# Fitting a minibinder to a DjlA N-terminal domain protein

The site on this target, a co-chaperone DjlA N-terminal domain-containing protein from Campylobacterota, posed a mixed chemical problem. Its helices presented aromatic and aliphatic side chains alongside lysines and glutamates, so a binder had to cover nonpolar surface without stranding charges. All structures and binding outcomes here were computed, and none was measured.

Target sequence: MLLMKLSSEEKFAFLQLAQYVAKLDGEYGPKEREVIEEYCTEMGIENVEINMELFDLDTLLSIFKSPKSQKIAILALMVLVHIDDKYGIYEHKVMYKIAQIFKLDETKMHLFSMWGKAGSALYEQALVFTER

Starting binder, 78 residues: KKDRNDEAFEFFESLFLALRKQLKKTKDDEEKKEILRFARDLFDQFALFVLDGGDGDDYFEEFTEYVEDFLTDFFRAN

Backbone model:
């Protein structure tokens, strides 16, 4: 329910950001798609595919105006990047770049990552029960 | 006299321990799914509390460790 706190403009920006991050290593799998669909349901928006050729990370991140909305975005992204234990060098670099652009305290990113890993396990376990 | 953050952490901790107890005793997959949804909502509410109440890094780390223990117990049961 973190994403419900975002403004309408921030919700659409977050969707583009989430799709960008999910596609970083070319492995946009079905579990990541399901998490993004759940995020869209939480935000009350349609899952519209982004145009990666027009994507500009700095411009997109400028839409998040408050430290609270920026941390909400980071926490929700951390859940996404930990799905299927995919958190690697690409995800690490992009998450720290996002924090740098937001001018947030980077020393807290390990805590946000720990939170994201725990949250991803909750999502994945719920998906197992929906398949039974 | 306890800090407000200490009181809030104790409240969230008690709710998580209750959910952990319920998860261990239930055998029904739909009940397990509902418990996990509620745990996720509670996990999100604690994160919002930390973000709204300033920087509670110590409590955030401790809370994350309790969630990892919750999931470890759950995975052992499965």
């Amino acid at each position: 329910m973190l994403l419900m706190k975002l403004s309408s403009e921030e919700k659409f920006a977050f969707l583009q950001l989430a799709q960008y991050v999910a596609k970083l290593d070319g492995e946009y799998g079905p579990k990541e798609r399901e998490v993004i669909e759940e995020y869209c349901t939480e935000m009350g928006i349609e899952n519209v595919e982004i145009n990666m050729e027009l994507f500009d990370l700095d411009t997109l991140l400028s839409i998040f105006k408050s430290p609270k909305s920026q941390k909400i975005a980071i926490l929700a992204l951390m859940v996404l990047v930990h799905i299927d234990d995919k958190y690697g060098i690409y995800e690490h670099k992009v998450m720290y770049k996002i924090a740098q652009i937001f001018k947030l305290d980077e020393t807290k990113m390990h805590l946000f990552s720990m939170w994201g890993k725990a949250g991803s396990a909750l999502y994945e376990q719920a998906l197992v029960f929906t398949e039974r | 006299k306890k800090d407000r953050n200490d009181e809030a952490f104790e409240f969230f901790e008690s709710l998580f321990l209750a959910l952990r107890k319920q998860l261990k005793k239930t055998k029904d997959d739909e009940e397990k799914k509902e418990i996990l949804r509620f745990a996720r909502d509670l996990f999100d509410q604690f994160a919002l509390f930390v973000l709204d109440g300033g920087d509670g890094d110590d409590y955030f780390e401790e809370f994350t460790e309790y969630v990892e223990d919750f999931l470890t117990d759950f995975f052992r049961a499965n």

The binder met the target through its second and third helices. Each step mutated the parent sequence, meaning the best design up to that point, and was compared with it.

## Step 1: D44V and F75H

The D44V/F75H variant was predicted to bind less tightly than the parent sequence. Binder D44, in helix 2, had rested against target L2, and binder F75, in helix 3, against target Q125. Valine removed a charge and histidine made the ring more polar, but no reliable pose emerged to show which mattered. Both were dropped.

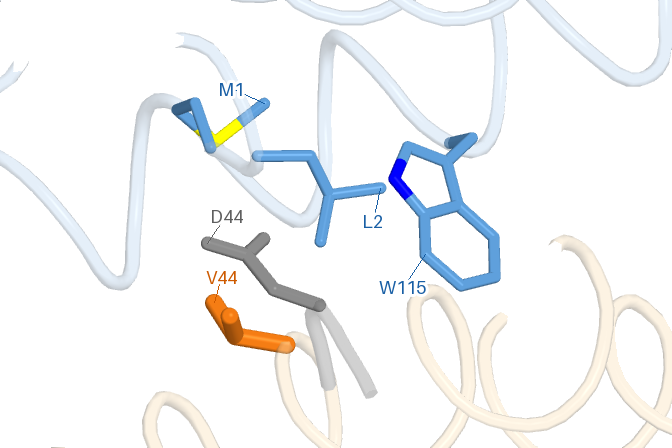
D44V beside target M1, L2 and W115, with the old side chain in gray, the new one in orange and target residues in blue. Throughout, dashed lines are the polar contacts of just the one model drawn; the description keeps to bonds found in a majority of the models.

## Step 2: R40N and L48I

With R40N and L48I, predicted binding worsened. In helix 2, binder R40 had formed a salt bridge with target E38 and leaned on Y123, while binder L48 had nestled among target L2, K5 and I72. Asparagine lacks arginine's reach and charge, and isoleucine branches closer to the backbone. Either could have hurt, but the placement was too uncertain to tell, and neither was kept.

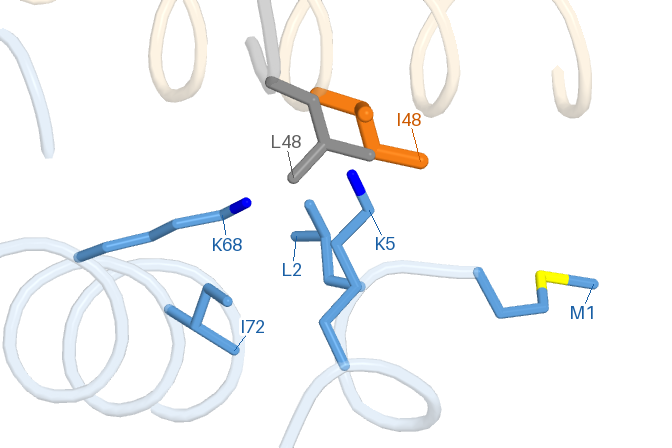
L48I with target M1, L2, K5, K68 and I72.

## Step 3: D52Q, T64W, L71F and F75L

Together, D52Q, T64W, L71F and F75L were predicted to be detrimental. Binder D52, in a loop, had paired with target K68, and binder T64, L71 and F75 had met target W115, L122 and Q125 respectively. The larger rings at 64 and 71 may have crowded the interface, though no dependable pose was available to check. The parent sequence stayed.

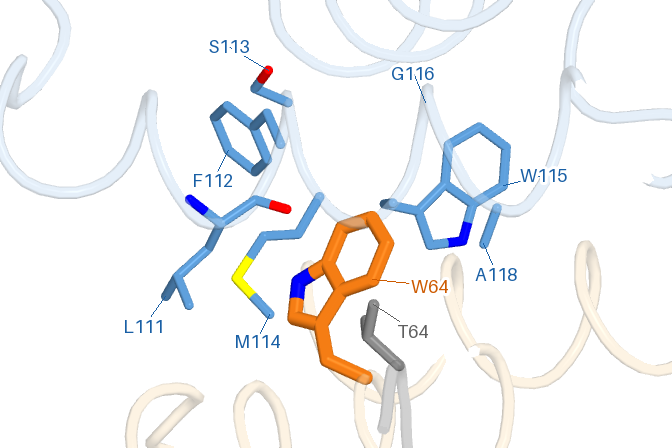
T64W, laid onto the earlier design's pose, with target L111 through G116 and A118.

## Step 4: F60L, F70L and F75K

The complex carrying F60L, F70L and F75K was modelled as weaker than that of the parent sequence. These helix 3 phenylalanines had covered target L111, F112 and W115 from position 60, L122 from 70 and Q125 from 75. Removing all three rings perhaps cost too much nonpolar surface at once. The variant could not be placed with confidence and was discarded.

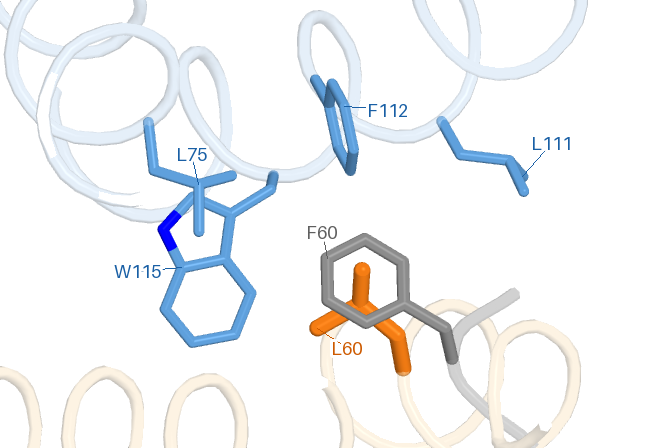
F60L with target L75, L111, F112 and W115.

## Step 5: T64S and A77Q

T64S and A77Q improved predicted binding. Binder T64 had lain against target W115, whereas the smaller serine lay against M114, and binder I51's predecessor at that position, a leucine, reached target L75. Position 77 made no lasting contact either way. Losing a methyl group may have let helix 3 settle closer, although T64S was not tested alone. Both mutations entered the parent sequence.

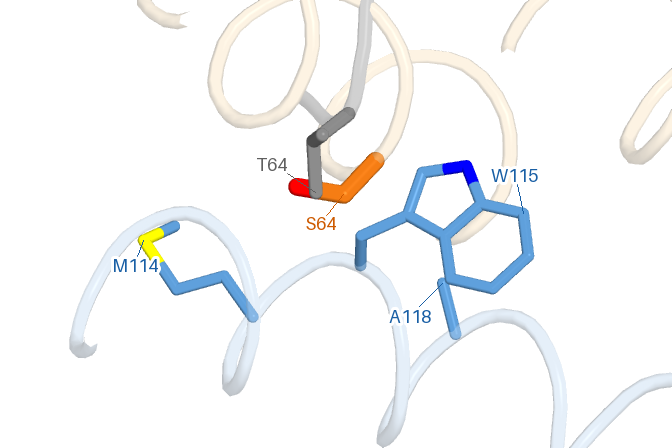
T64S with target M114, W115 and A118.

## Step 6: E65I, T72A and F75R

Applied together, E65I, T72A and F75R were predicted to be beneficial. Binder E65 had only grazed target M114, and neither I65 nor position 72 held a contact. Binder R75 brushed target A121 and Q125, replacing the phenylalanine's firmer contact with Q125. Elsewhere, binder D57 gained a salt bridge to target K108, and binder L71 reached target Q125. The mutated residues' own contacts did not explain the gain. All three were carried forward.

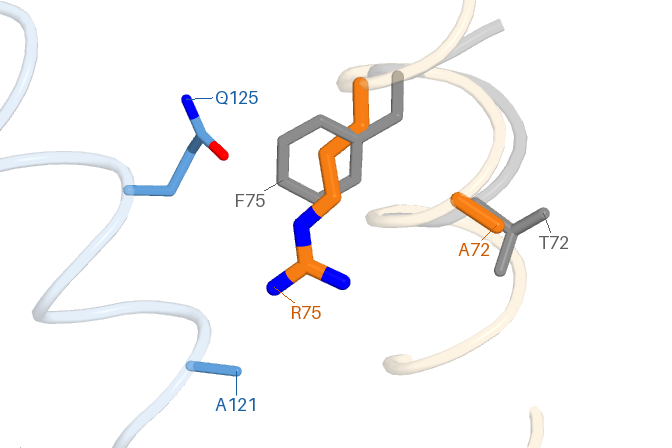
F75R and T72A with target A121 and Q125.

## Step 7: R40S and E61D

The R40S/E61D variant was predicted to bind far less tightly than the parent sequence. Binder R40 had paired with target E38 and stretched across L122 and Y123, while binder E61 had lain on target L111 and M114. Both replacements were shorter, probably giving up packing, and aspartate would hold its charge nearer that nonpolar patch. No trustworthy pose resulted, and both were rejected.

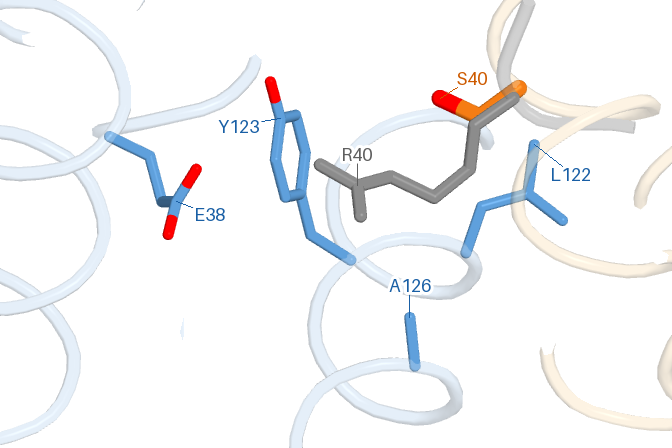
R40S with target E38, L122, Y123 and A126.

## Step 8: F60K and E68N

For F60K with E68N, computed binding fell sharply. Binder F60 had sat among target L75, L111, F112 and W115, and binder E68 had skimmed target K117, A118 and A121. Neither replacement kept a stable contact. The binder shifted, bringing its N5 and F9 onto the target and breaking the salt bridges from binder D52 and D57 to target K68 and K71. A charge in the hydrophobic patch was the likeliest cause. Neither mutation was kept.

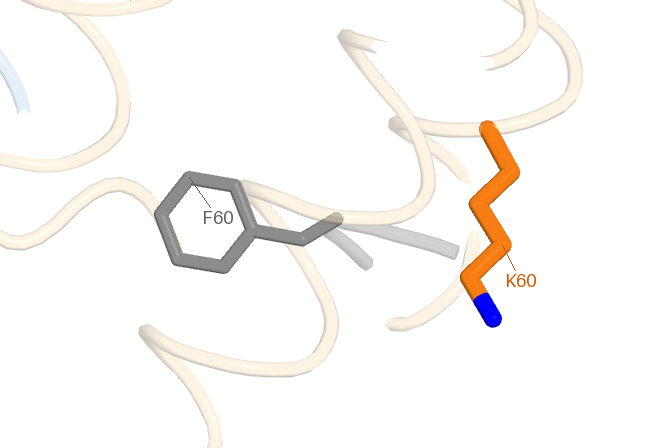
F60K, with the old binder laid onto the new pose and no target residue close enough to be drawn.

## Step 9: L36S, D57Y, E61M and E68F

The combination of L36S, D57Y, E61M and E68F was predicted to be roughly neutral. Binder S36 kept target F129 but lost Q125 and A126. Binder Y57 traded salt bridges with target K71 and K108 for a hydrogen bond to K71. Binder M61 kept target L111 but not M114, while binder F68 pressed more firmly on target K117 and A118. The bridge from binder R40 to target E38 also disappeared. Gains and losses may have cancelled, and the parent sequence stood.

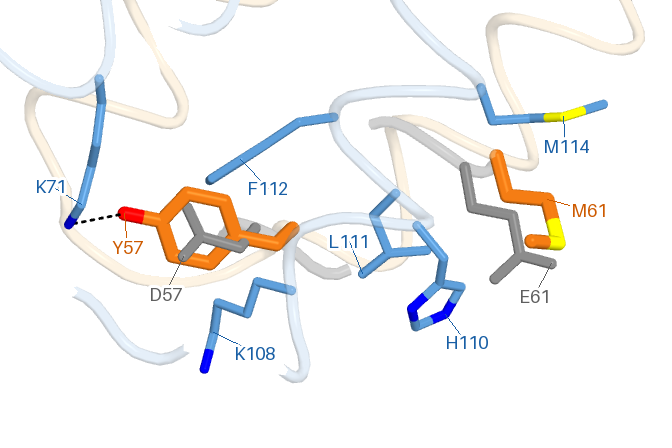
D57Y and E61M with target K71, K108, H110, L111, F112 and M114.

## Step 10: F60L and L71I

The F60L/L71I variant was expected to bind about as tightly as the parent sequence. Binder L60 retained target F112 and W115 but released L75 and L111, and binder I71 retained target A121 and L122 but released Q125. Binder L48 and E68 picked up packing with target I72 and A118 respectively. Aliphatic side chains apparently sufficed at both positions, but the pair was not adopted.

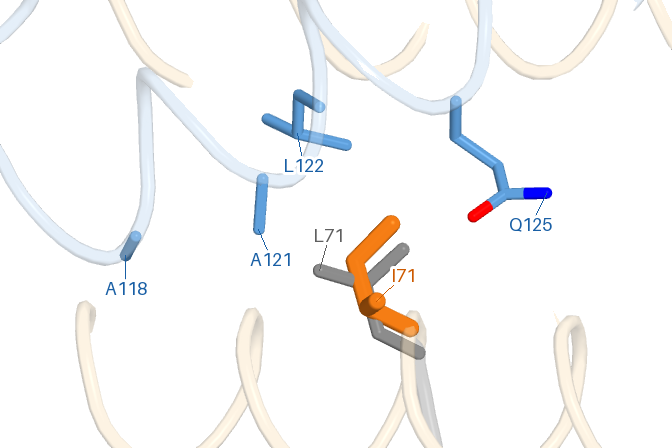
L71I with target A118, A121, L122 and Q125.

## Step 11: L51F, V67L and L71I

With L51F, V67L and L71I, predicted binding worsened greatly. Binder L51 had fitted against target K71 and L75, binder V67 against target A118 and L122, and binder L71 against target A121, L122 and Q125. Since L71I had been tolerated in step 10, suspicion fell on the added bulk at 51 or 67, though there was no credible pose to confirm it. The set was dropped.

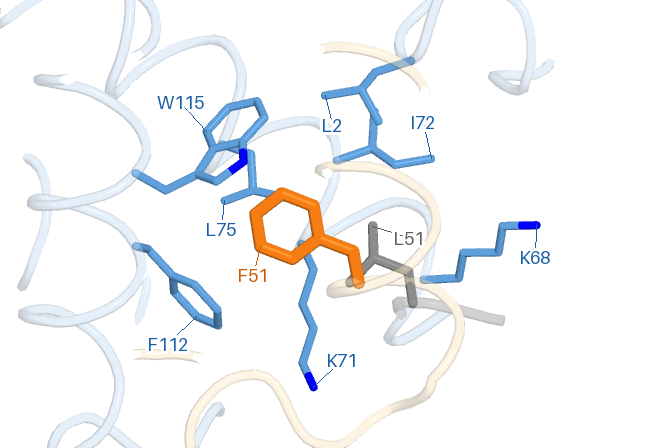
L51F, laid onto the earlier design's pose, with target L2, K68, K71, I72, L75, F112 and W115.

## Step 12: D44E and E61L

D44E and E61L were predicted to benefit binding. Binder D44 had touched target M1. The longer glutamate hydrogen-bonded to the M1 backbone and also reached L2 and W115, despite approaching the like charge of target E42. Binder L61 covered target L111 and M114 as the glutamate had, but with better-matched, uncharged chemistry. Binder R75 also gained a hydrogen bond to target Q125. Either mutation could have helped, and both joined the parent sequence.

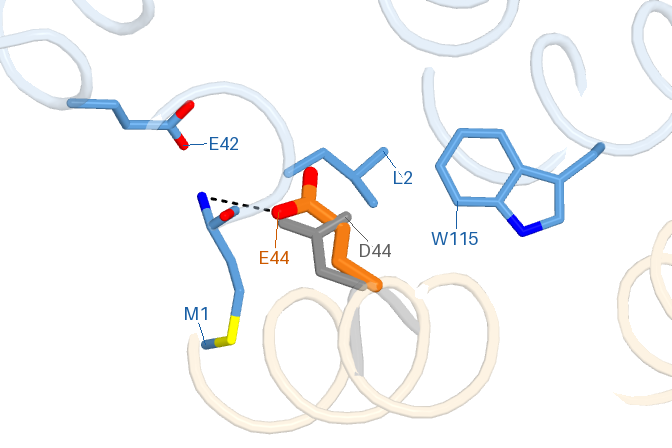
D44E with target M1, L2, E42 and W115.

## Step 13: E44R and L48F

The complex with E44R and L48F was modelled as much weaker than that of the parent sequence. Binder R44 lost the hydrogen bond to target M1 and the contact with W115, merely brushing L2. Binder F48 kept target L2 and K5 but lost M1, and the bond from binder R75 to target Q125 vanished. Removing the apparent repulsion with target E42 seemingly did not offset the poorer fit. Both were discarded.

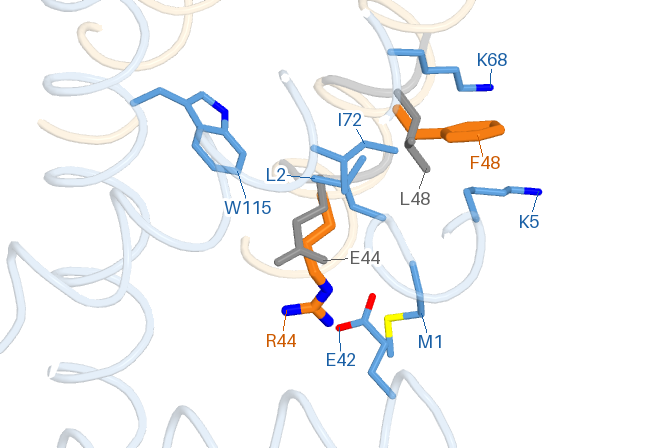
L48F and E44R with target M1, L2, K5, E42, K68, I72 and W115.

## Step 14: L48W and D57K

Under L48W and D57K, computed binding dropped steeply. Binder L48 had rested among target M1, L2 and K5, where tryptophan may have been too large. Binder D57 had bridged target K71 and K108, so lysine would probably turn attraction into repulsion. The pose was too uncertain to separate these explanations, and the parent sequence remained.

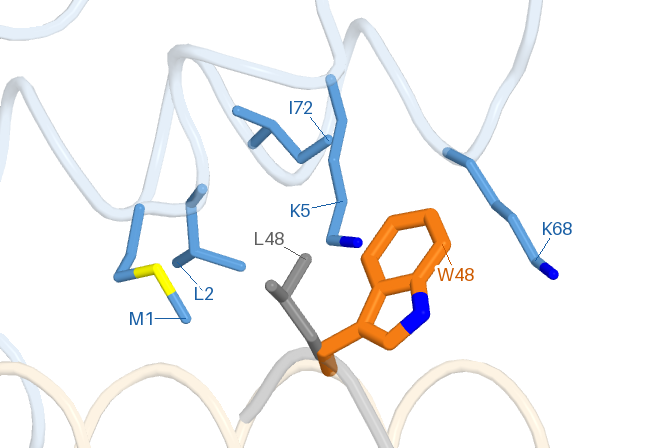
L48W with target M1, L2, K5, K68 and I72.

## Step 15: F11E, K33L, L51I and F60L

As a set, F11E, K33L, L51I and F60L were predicted to be beneficial. Binder position 11, in helix 1, made no persistent contact. Binder K33 had touched target T130, whereas leucine settled on the nonpolar A126 and F129. Binder I51 kept target K71 and added L75, which position 60 gave up while still holding target F112 and W115. Binder N78 replaced binder L36 against target F129. F60L had brought no net gain alongside L71I in step 10, so the new packing at 33 and 51 was a plausible contributor. All four were carried forward.

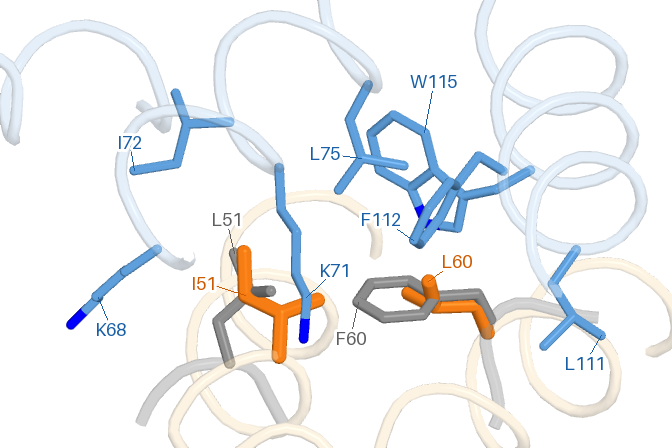
F60L and L51I with target K68, K71, I72, L75, L111, F112 and W115.

## Step 16: F43S and R75L

The F43S/R75L variant was predicted to bind far less tightly than the parent sequence. Binder F43 had spread across target W115, A118, G119 and L122, and serine offered only hydrogen bonds to W115. Binder L75 just grazed target Q125, losing the arginine's hydrogen bond, and binder F74 also slipped off Q125. The new polar bonds probably could not replace the ring's broad cover. Neither mutation was kept.

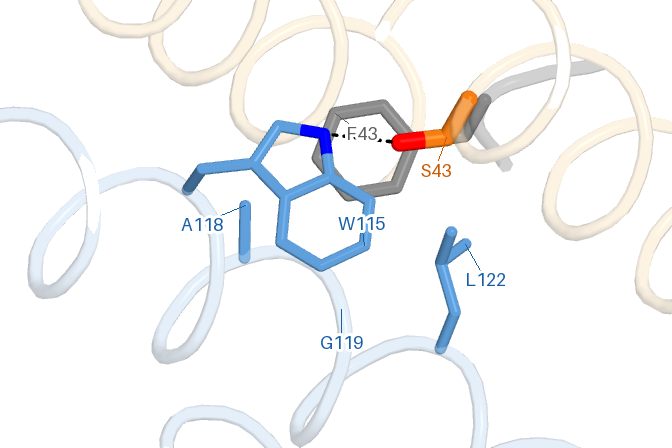
F43S with target W115, A118, G119 and L122.

## The resulting design

The best design came from step 15 and combined the mutations of steps 5, 6, 12 and 15. It was predicted to bind far better than the start, with a confidently modelled interface.

Final sequence: KKDRNDEAFEEFESLFLALRKQLKKTKDDEEKLEILRFARDLFEQFALFVIDGGDGDDYLLEFSIYVEDFLADFRRQN

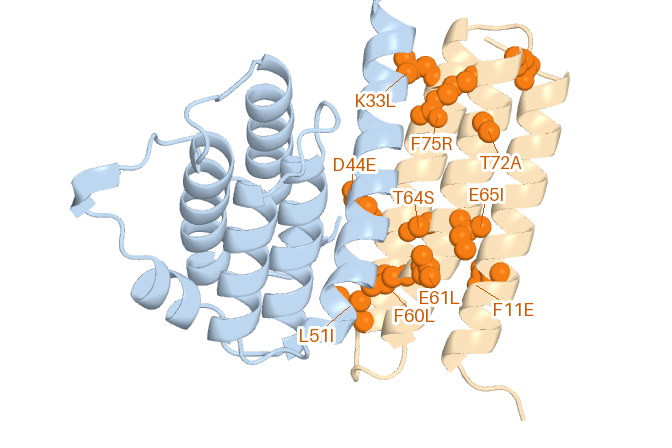
The final complex, with the target in pale blue, the binder in pale orange and side chains that differ from the start as orange spheres.

## What the predictions favored

Because mutations always came in groups, these preferences were inferences. The predictions favored a nonpolar core around target F112, W115, A118 and L122, covered by binder F43, A47, V67, F70 and leucine or phenylalanine at 60. Aliphatic side chains suited binder positions 48, 51, 61 and 71, and a small serine suited 64. Binder L33 and F74 covered target F129.

At the rim, the favored design placed binder D57 between target K71 and K108, binder R40 by target E38 and binder R75 by target Q125, while binder E44 reached target W115. The R40 and D57 salt bridges were not indispensable, since a variant lacking them held its predicted binding.

The predictions argued against positive charge at binder positions 44, 57 and 60, short polar residues at 40 and 43, and aromatic bulk at 48, 51 and 64.